A glutamate on a helix of the bacterial small ribosomal subunit protein bS20 reaches right to the backbone of the nanobody designed against it here, forming a hydrogen bond. Other acidic residues cluster around it, while the neighbouring helix offers threonines and the long side chains of arginine and lysine.

The target sequence: MPRHESAKKRMRQNEKRQKRNKSQKSRVRTKIKTLRSLDDKEEAEELLNDVKGDLDRLAAKGIIHENKAANRKSKLEKHVDALE

The starting nanobody: EVQLVESGGGLVQPGGSLRLSCAASGFIFEFYSLSWVRQAPGKGLEWIGRINFRGKTEYNPSLKSLVTISRDNSKNTLYLQMNSLRAEDTATYYCARGKYYDVDPEHYRRTYWGQGTTVTVSS

Computed backbone of the complex, before any changes:
Amino acid sequence: MPRHESAKKRMRQNEKRQKRNKSQKSRVRTKIKTLRSLDDKEEAEELLNDVKGDLDRLAAKGIIHENKAANRKSKLEKHVDALE
Amino acid sequence: EVQLVESGGGLVQPGGSLRLSCAASGFIFEFYSLSWVRQAPGKGLEWIGRINFRGKTEYNPSLKSLVTISRDNSKNTLYLQMNSLRAEDTATYYCARGKYYDVDPEHYRRTYWGQGTTVTVSS
Repeated sequence: MPRHESAKKRMRQNEKRQKRNKSQKSRVRTKIKTLRSLDDKEEAEELLNDVKGDLDRLAAKGIIHENKAANRKSKLEKHVDALE
Repeated sequence: EVQLVESGGGLVQPGGSLRLSCAASGFIFEFYSLSWVRQAPGKGLEWIGRINFRGKTEYNPSLKSLVTISRDNSKNTLYLQMNSLRAEDTATYYCARGKYYDVDPEHYRRTYWGQGTTVTVSS
């Protein structure tokens, strides 16, 4: 019996979503790595604001948990506050 | 290994224009702020401007009308457009990643910059 067309379509849509979510997470992870490498507070504050927005968007889409986003934001804020 | 390679320098007549390029490698170019700095013969470093990861620019007020900084993240390249050049713009031009106009020697040591490209403005 041939497979149902809606099941095949749902599988392809799931694969596309998984790839996009991985890419979004990877891009944010790379921004965080860059942020941690910055030694200038003003420059780091600019990137921090962008990363916080990214983390909020990931949480809103259900890609990461809200508690993970909040914890990450808090740790990064402390890191940037310690810069000169 | 972080590398910054400037190009596009040369001899130009007063009133002329020139575009300098800085090819970057060894880091995630699109997320870093980058700067242009110049050094006229026998003088100290002069900050020209900076462009951040979103493309927002900040310029030395004395040079703002003469220069435009841009970036192409797909080519990992930073640009400096200079217009209405004068003899006083004769200098070696550097691109840099990091803080190099700080009085703090530790920040200066953490700056990556290229070998520079020389611009000579002469009638």

Every structure here is computed, and each change in binding reflects how a prediction model rates that variant's interface, with nothing measured. Numbering runs sequentially along each chain, without an antibody scheme.

That glutamate is target E43, and its partner is S33 in the binder's first loop, CDR1. The same loop lies along target R27 to L38, CDR2 covers target E46 to D50, and CDR3 reaches the target loop holding D39 and D40. Each step makes substitutions in the binder and is compared with the reference, the best design so far.

What happens with F31D, which puts aspartate in place of a CDR1 ring resting against target R27, T30, K31 and T34?

Result: Computed binding goes down, and the binder can no longer be placed reliably. An acid might seem suited to arginine and lysine, but this patch probably needs a broad surface against the carbon portions of its side chains.

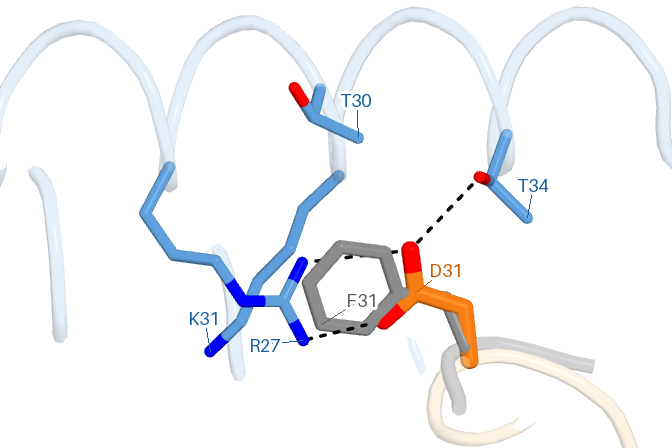
F31D beside target R27, T30, K31 and T34, with the old side chain gray, the new one orange and target residues blue. In every panel, a dashed line is a polar contact in that particular model; some don't hold up in repeat predictions, and the text doesn't count them.

In CDR2, F53 lies across target E46, L47 and D50. How does F53R fare?

Result: The variant ranks lower, with no dependable binding geometry. Despite the nearby acids, a flexible, charged arginine may be a poor cover for L47.

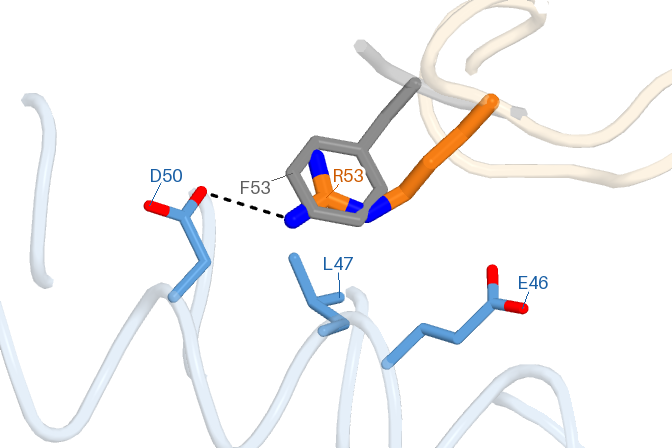
F53R beside target E46, L47 and D50.

K99 in CDR3 touches target D40 and forms a salt bridge with it. What does K99F do?

Result: It is expected to reduce affinity, and the binder's position becomes uncertain. Phenylalanine cannot pair with a carboxylate, a likely drawback beside this acidic loop.

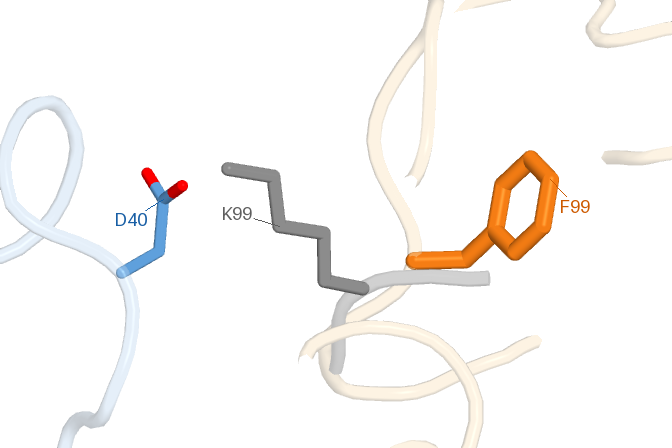
K99F, laid onto the earlier design's pose, beside target D40.

What about R50Y, at the CDR2 arginine that pairs with target E46?

Result: Computed binding is about level, and the reference stays. Y50 finds no lasting partner. Binder K99 leaves target D40 for salt bridges with E42 and E46, perhaps compensating, while binder R110 loses touch with target D39.

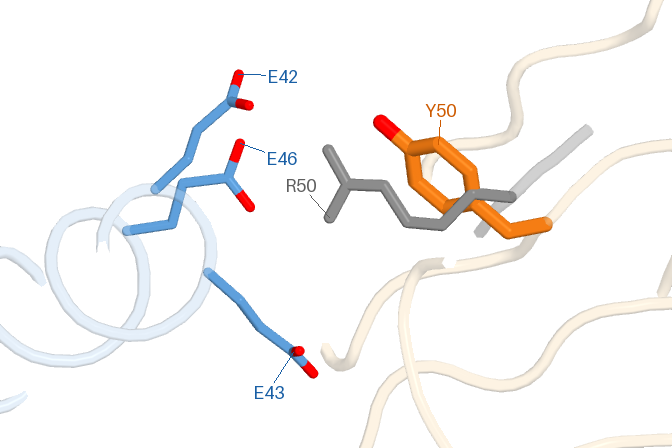
R50Y near target E42, E43 and E46.

R110 in CDR3 leans on target D39. What follows from shortening it with R110S?

Result: The design is predicted to bind more weakly and has no clear placement. Serine lacks both reach and positive charge, either of which may matter near D39.

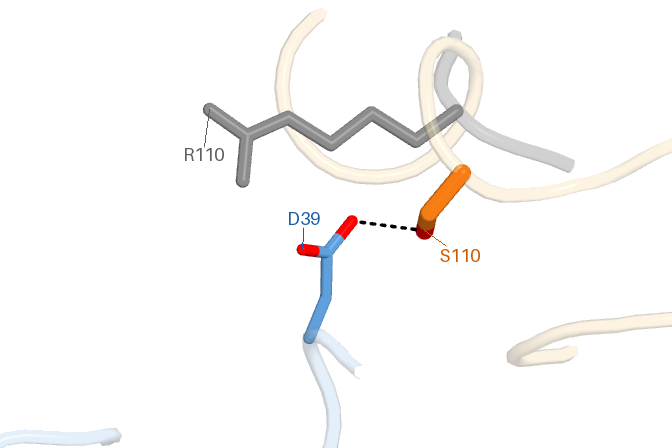
R110S beside target D39.

Does L34M, at a CDR1 residue with no stable target contact, make a difference?

Result: The ranking hardly moves, so leucine stays. M34 also makes no lasting contact. Elsewhere, binder K99 gains a salt bridge with target E42, while binder S33, K99 and R110 lose packing against target E43, D40 and D39, respectively.

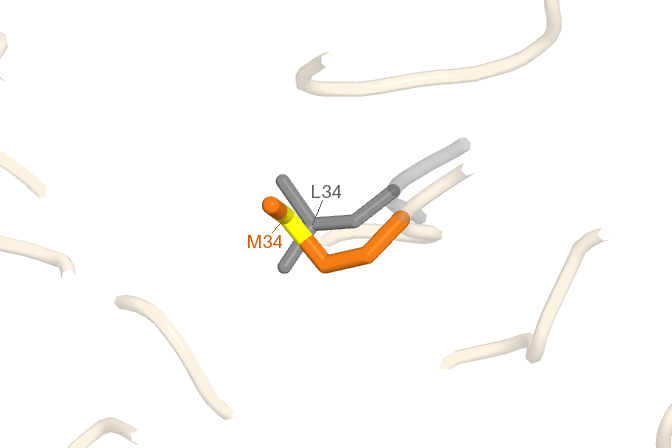
L34M, with no target residue close enough to draw.

What if F31T, at the ring against target R27, T30, K31 and T34, is combined with R110Y, at the arginine touching target D39?

Result: The modelled interface deteriorates, leaving no trustworthy contacts to read. Losing either the ring or the charge could be responsible.

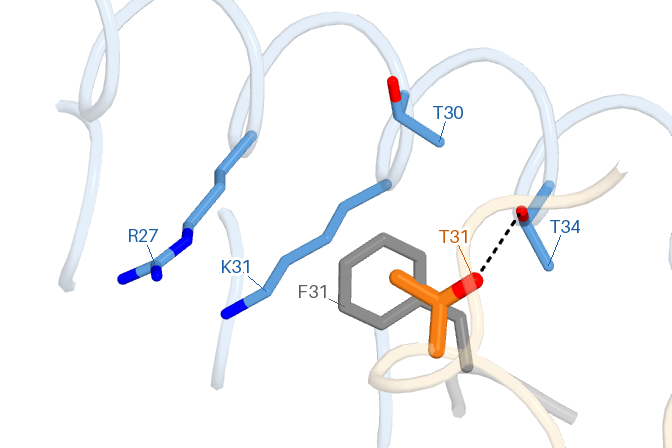
F31T beside target R27, T30, K31 and T34.

Y32 in CDR1 sits against target T34 and L38 and hydrogen bonds to S37. How does Y32H compare?

Result: It ranks higher and becomes the reference. H32 keeps only the contact with T34, while binder K99 gains a salt bridge to target E42 and binder R110 lets go of target D39. The smaller ring may fit more comfortably, though the contacts do not clearly explain the gain.

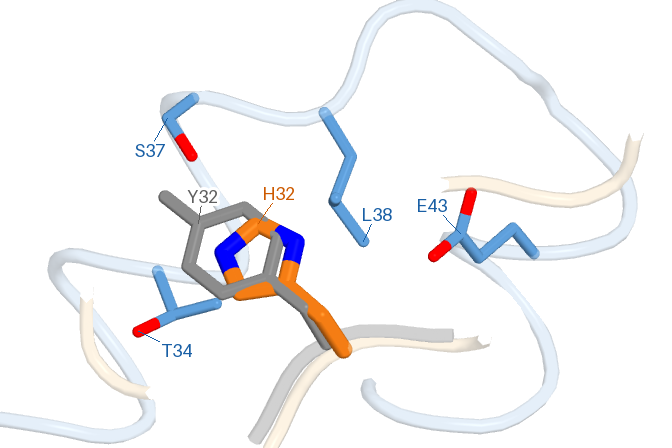
Y32H among target T34, S37, L38 and E43.

F31 still covers target R27, T30, K31 and T34, and binder K99 now pairs with target E42. What do F31N and K99N do together?

Result: Computed binding drops sharply, and no convincing complex emerges. A packing surface and a charge disappear at once, so their shares of the loss cannot be separated.

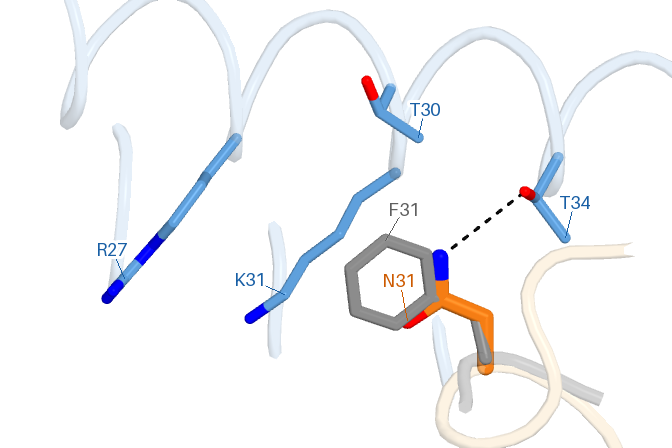
F31N beside target R27, T30, K31 and T34.

I28 in CDR1 touches target T30, while G98 in CDR3 only grazes target E43. What comes of I28L with G98I?

Result: The pair ranks far lower, with the binding geometry unresolved. A branched side chain in place of glycine could crowd the base of CDR3, but neither substitution is tested alone.

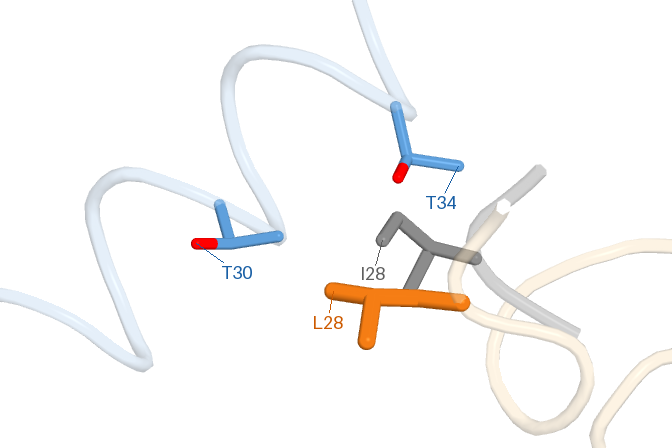
I28L near target T30 and T34.

How does F53H, a change of ring over target E46, L47 and D50, turn out?

Result: Predicted affinity is essentially unchanged, and the reference keeps phenylalanine. H53 lies against the same residues and adds a hydrogen bond to D50. A flat ring seems to preserve the fit, with no net benefit from the added bond.

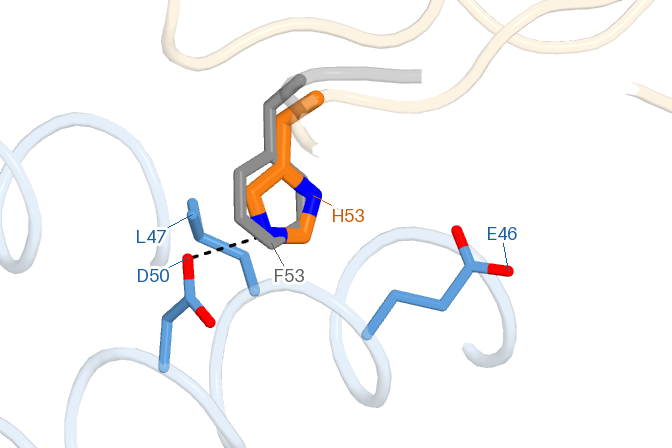
F53H beside target E46, L47 and D50.

And F53A, which trims the side chain facing those same residues to a methyl group?

Result: The variant is predicted to bind much more weakly and cannot be positioned with confidence. Alanine is nonpolar but probably too short to cover this surface.

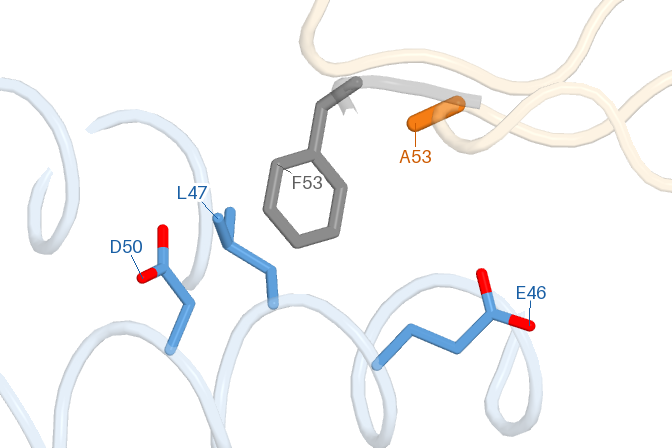
F53A beside target E46, L47 and D50.

What happens when F31W enlarges the ring against target R27, T30, K31 and T34, and Y101K replaces a CDR3 tyrosine that just brushes target E42?

Result: The modelled interface holds about steady, and neither substitution is kept. W31 retains the packing and adds a hydrogen bond to T30, while K101 has no consistent partner. The larger ring appears tolerated, although opposing effects could cancel.

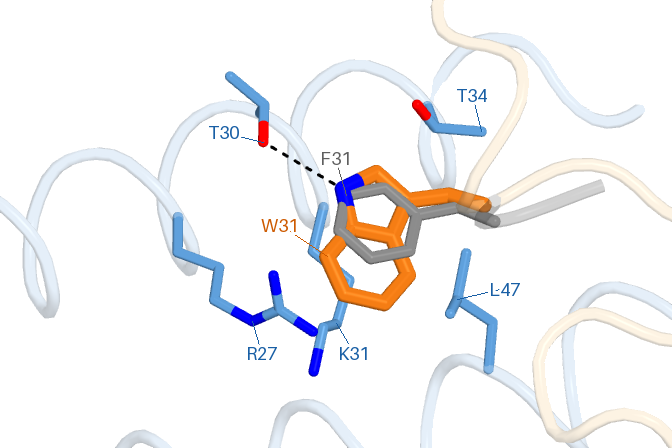
F31W among target R27, T30, K31, T34 and L47.

What does F53S, a small polar replacement for the ring on target E46, L47 and D50, bring?

Result: A large reduction in affinity is expected, and the binder's placement is unclear. Alongside arginine, histidine and alanine, serine suggests that ring shape matters more here than polarity.

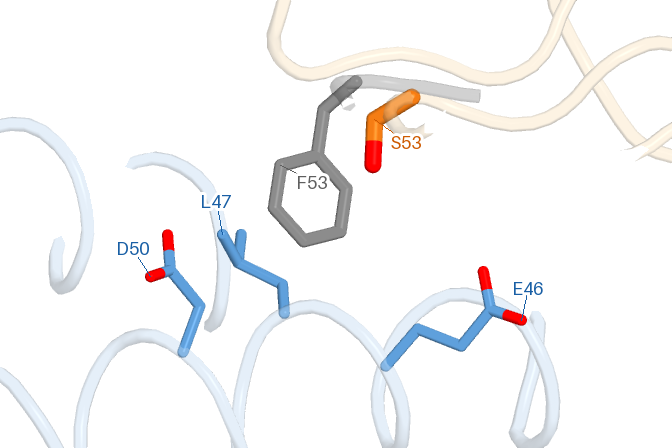
F53S beside target E46, L47 and D50.

Binder H32 rests on target T34. What is the effect of H32M?

Result: Computed binding goes down. M32 contacts target L38 instead of T34. Since tyrosine also reaches L38 and ranks below histidine, a compact ring against T34 may be the better fit.

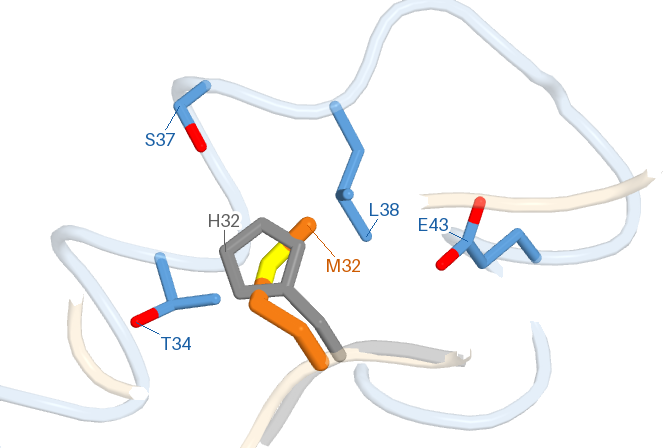
H32M among target T34, S37, L38 and E43.

Binder S33 nestles against target E43 and hydrogen bonds to it through the backbone. What if S33A removes its hydroxyl?

Result: The modelled interface improves, making this the new reference, with H32 retained. A33 keeps both the backbone bond and the packing, although binder K99 loses its salt bridge to target E42. The hydroxyl may have cost more to bury than it returned.

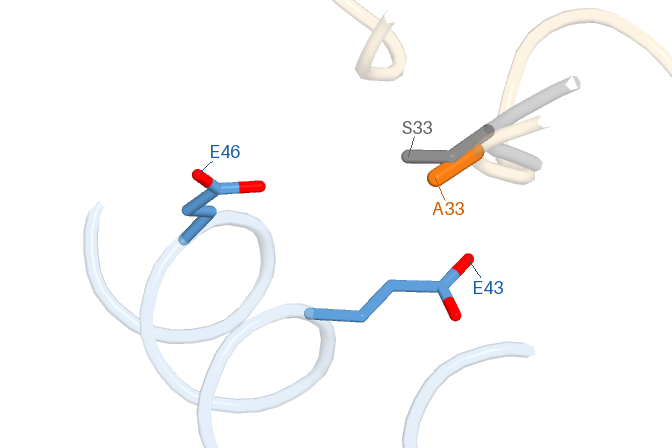
S33A beside target E43 and E46.

With that alanine now against target E43, how does A33Y fare?

Result: It ranks much lower. Y33 keeps the E43 contacts and both touches and hydrogen bonds to target E46. Binder I28, F31 and K99 also gain contacts with target K33, L47 and E46, respectively. However, binder R50 and N52 lose their hold on E46, suggesting that the bulky ring displaces a more favorable CDR2 arrangement.

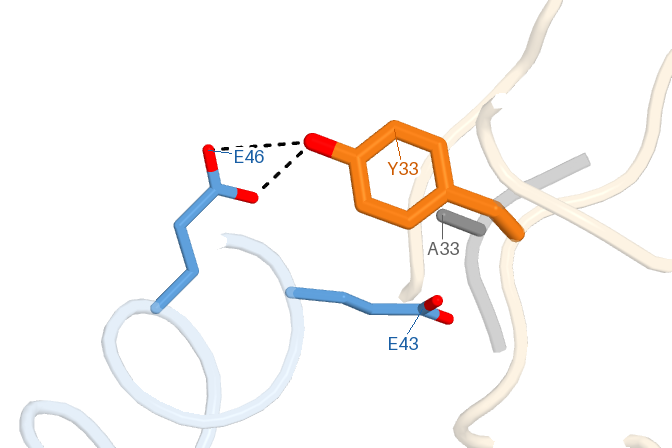
A33Y beside target E43 and E46.

F53 still spans target E46, L47 and D50. What does F53H do now that the binder carries A33?

Result: Once again computed binding is about the same, and phenylalanine stays. H53 preserves the packing and hydrogen bonds to D50, while binder N52 loses its hydrogen bond to target E46. Either ring seems to serve.

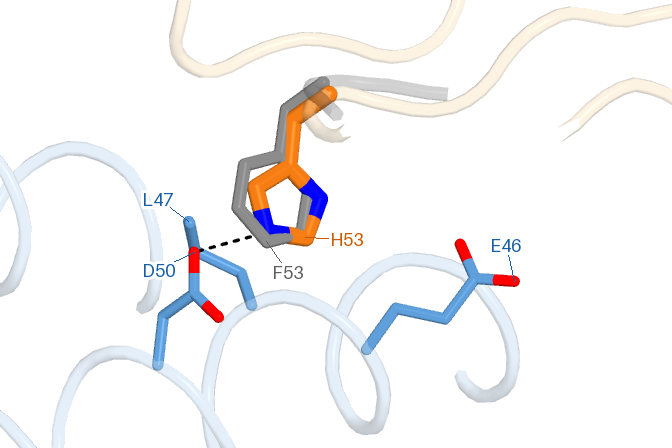
F53H in the A33 design, beside target E46, L47 and D50.

What about I28P, at the residue touching target T30, together with D102K, at a CDR3 position with no regular target contact?

Result: This design is predicted to bind more tightly and becomes the reference. P28 still touches T30, K102 has no steady partner, and binder N52 loses its hydrogen bond to target E46. These contacts do not explain the gain. Proline might stiffen CDR1, and lysine might suit the acidic surface from a distance, but neither can be credited alone.

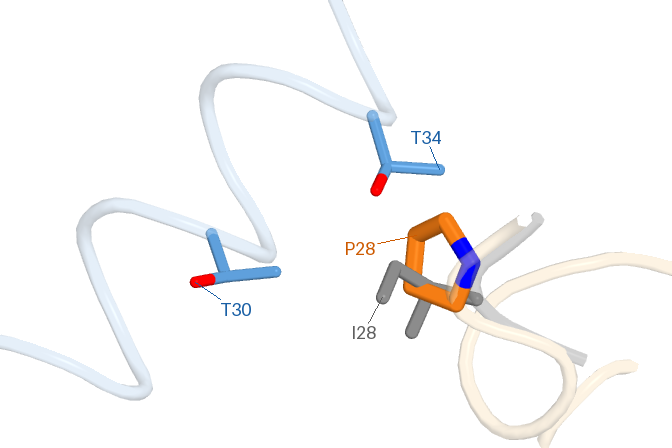
I28P near target T30 and T34.

The best design overall carries I28P, Y32H, S33A and D102K. It ranks far higher than the start, and its interface is predicted with confidence.

Its sequence: EVQLVESGGGLVQPGGSLRLSCAASGFPFEFHALSWVRQAPGKGLEWIGRINFRGKTEYNPSLKSLVTISRDNSKNTLYLQMNSLRAEDTATYYCARGKYYKVDPEHYRRTYWGQGTTVTVSS

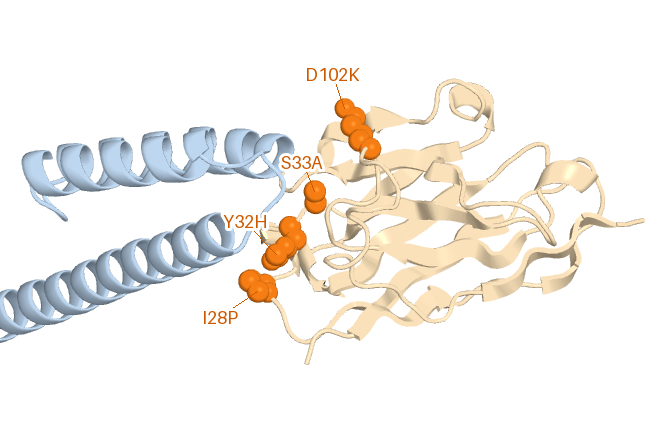
The final complex, with the target pale blue, the binder pale orange and the side chains that differ from the start as orange spheres.

Against this target, the predictions favor flat rings at binder positions 31 and 53. F31 covers target R27, T30, K31 and T34, where tryptophan also appears acceptable. F53 covers target E46, L47 and D50, where histidine does about as well. Between these anchors, they favor a compact histidine at 32 against target T34 and a small alanine at 33, whose backbone holds target E43. Proline at 28 and lysine at 102 are supported only as a pair.

Around that core, positive side chains meet the target's acids. In the final model, binder R50 pairs with target E46, R54 with D50, R110 with D39, and K99 with E84 while lying against D39 and D40. These pairings can shift, and R50 gives way to tyrosine at little predicted cost, but the results favor keeping K99 and R110. They argue against small or charged replacements for the anchor rings, methionine at 32, and a bulky ring at 33, even when it adds contacts.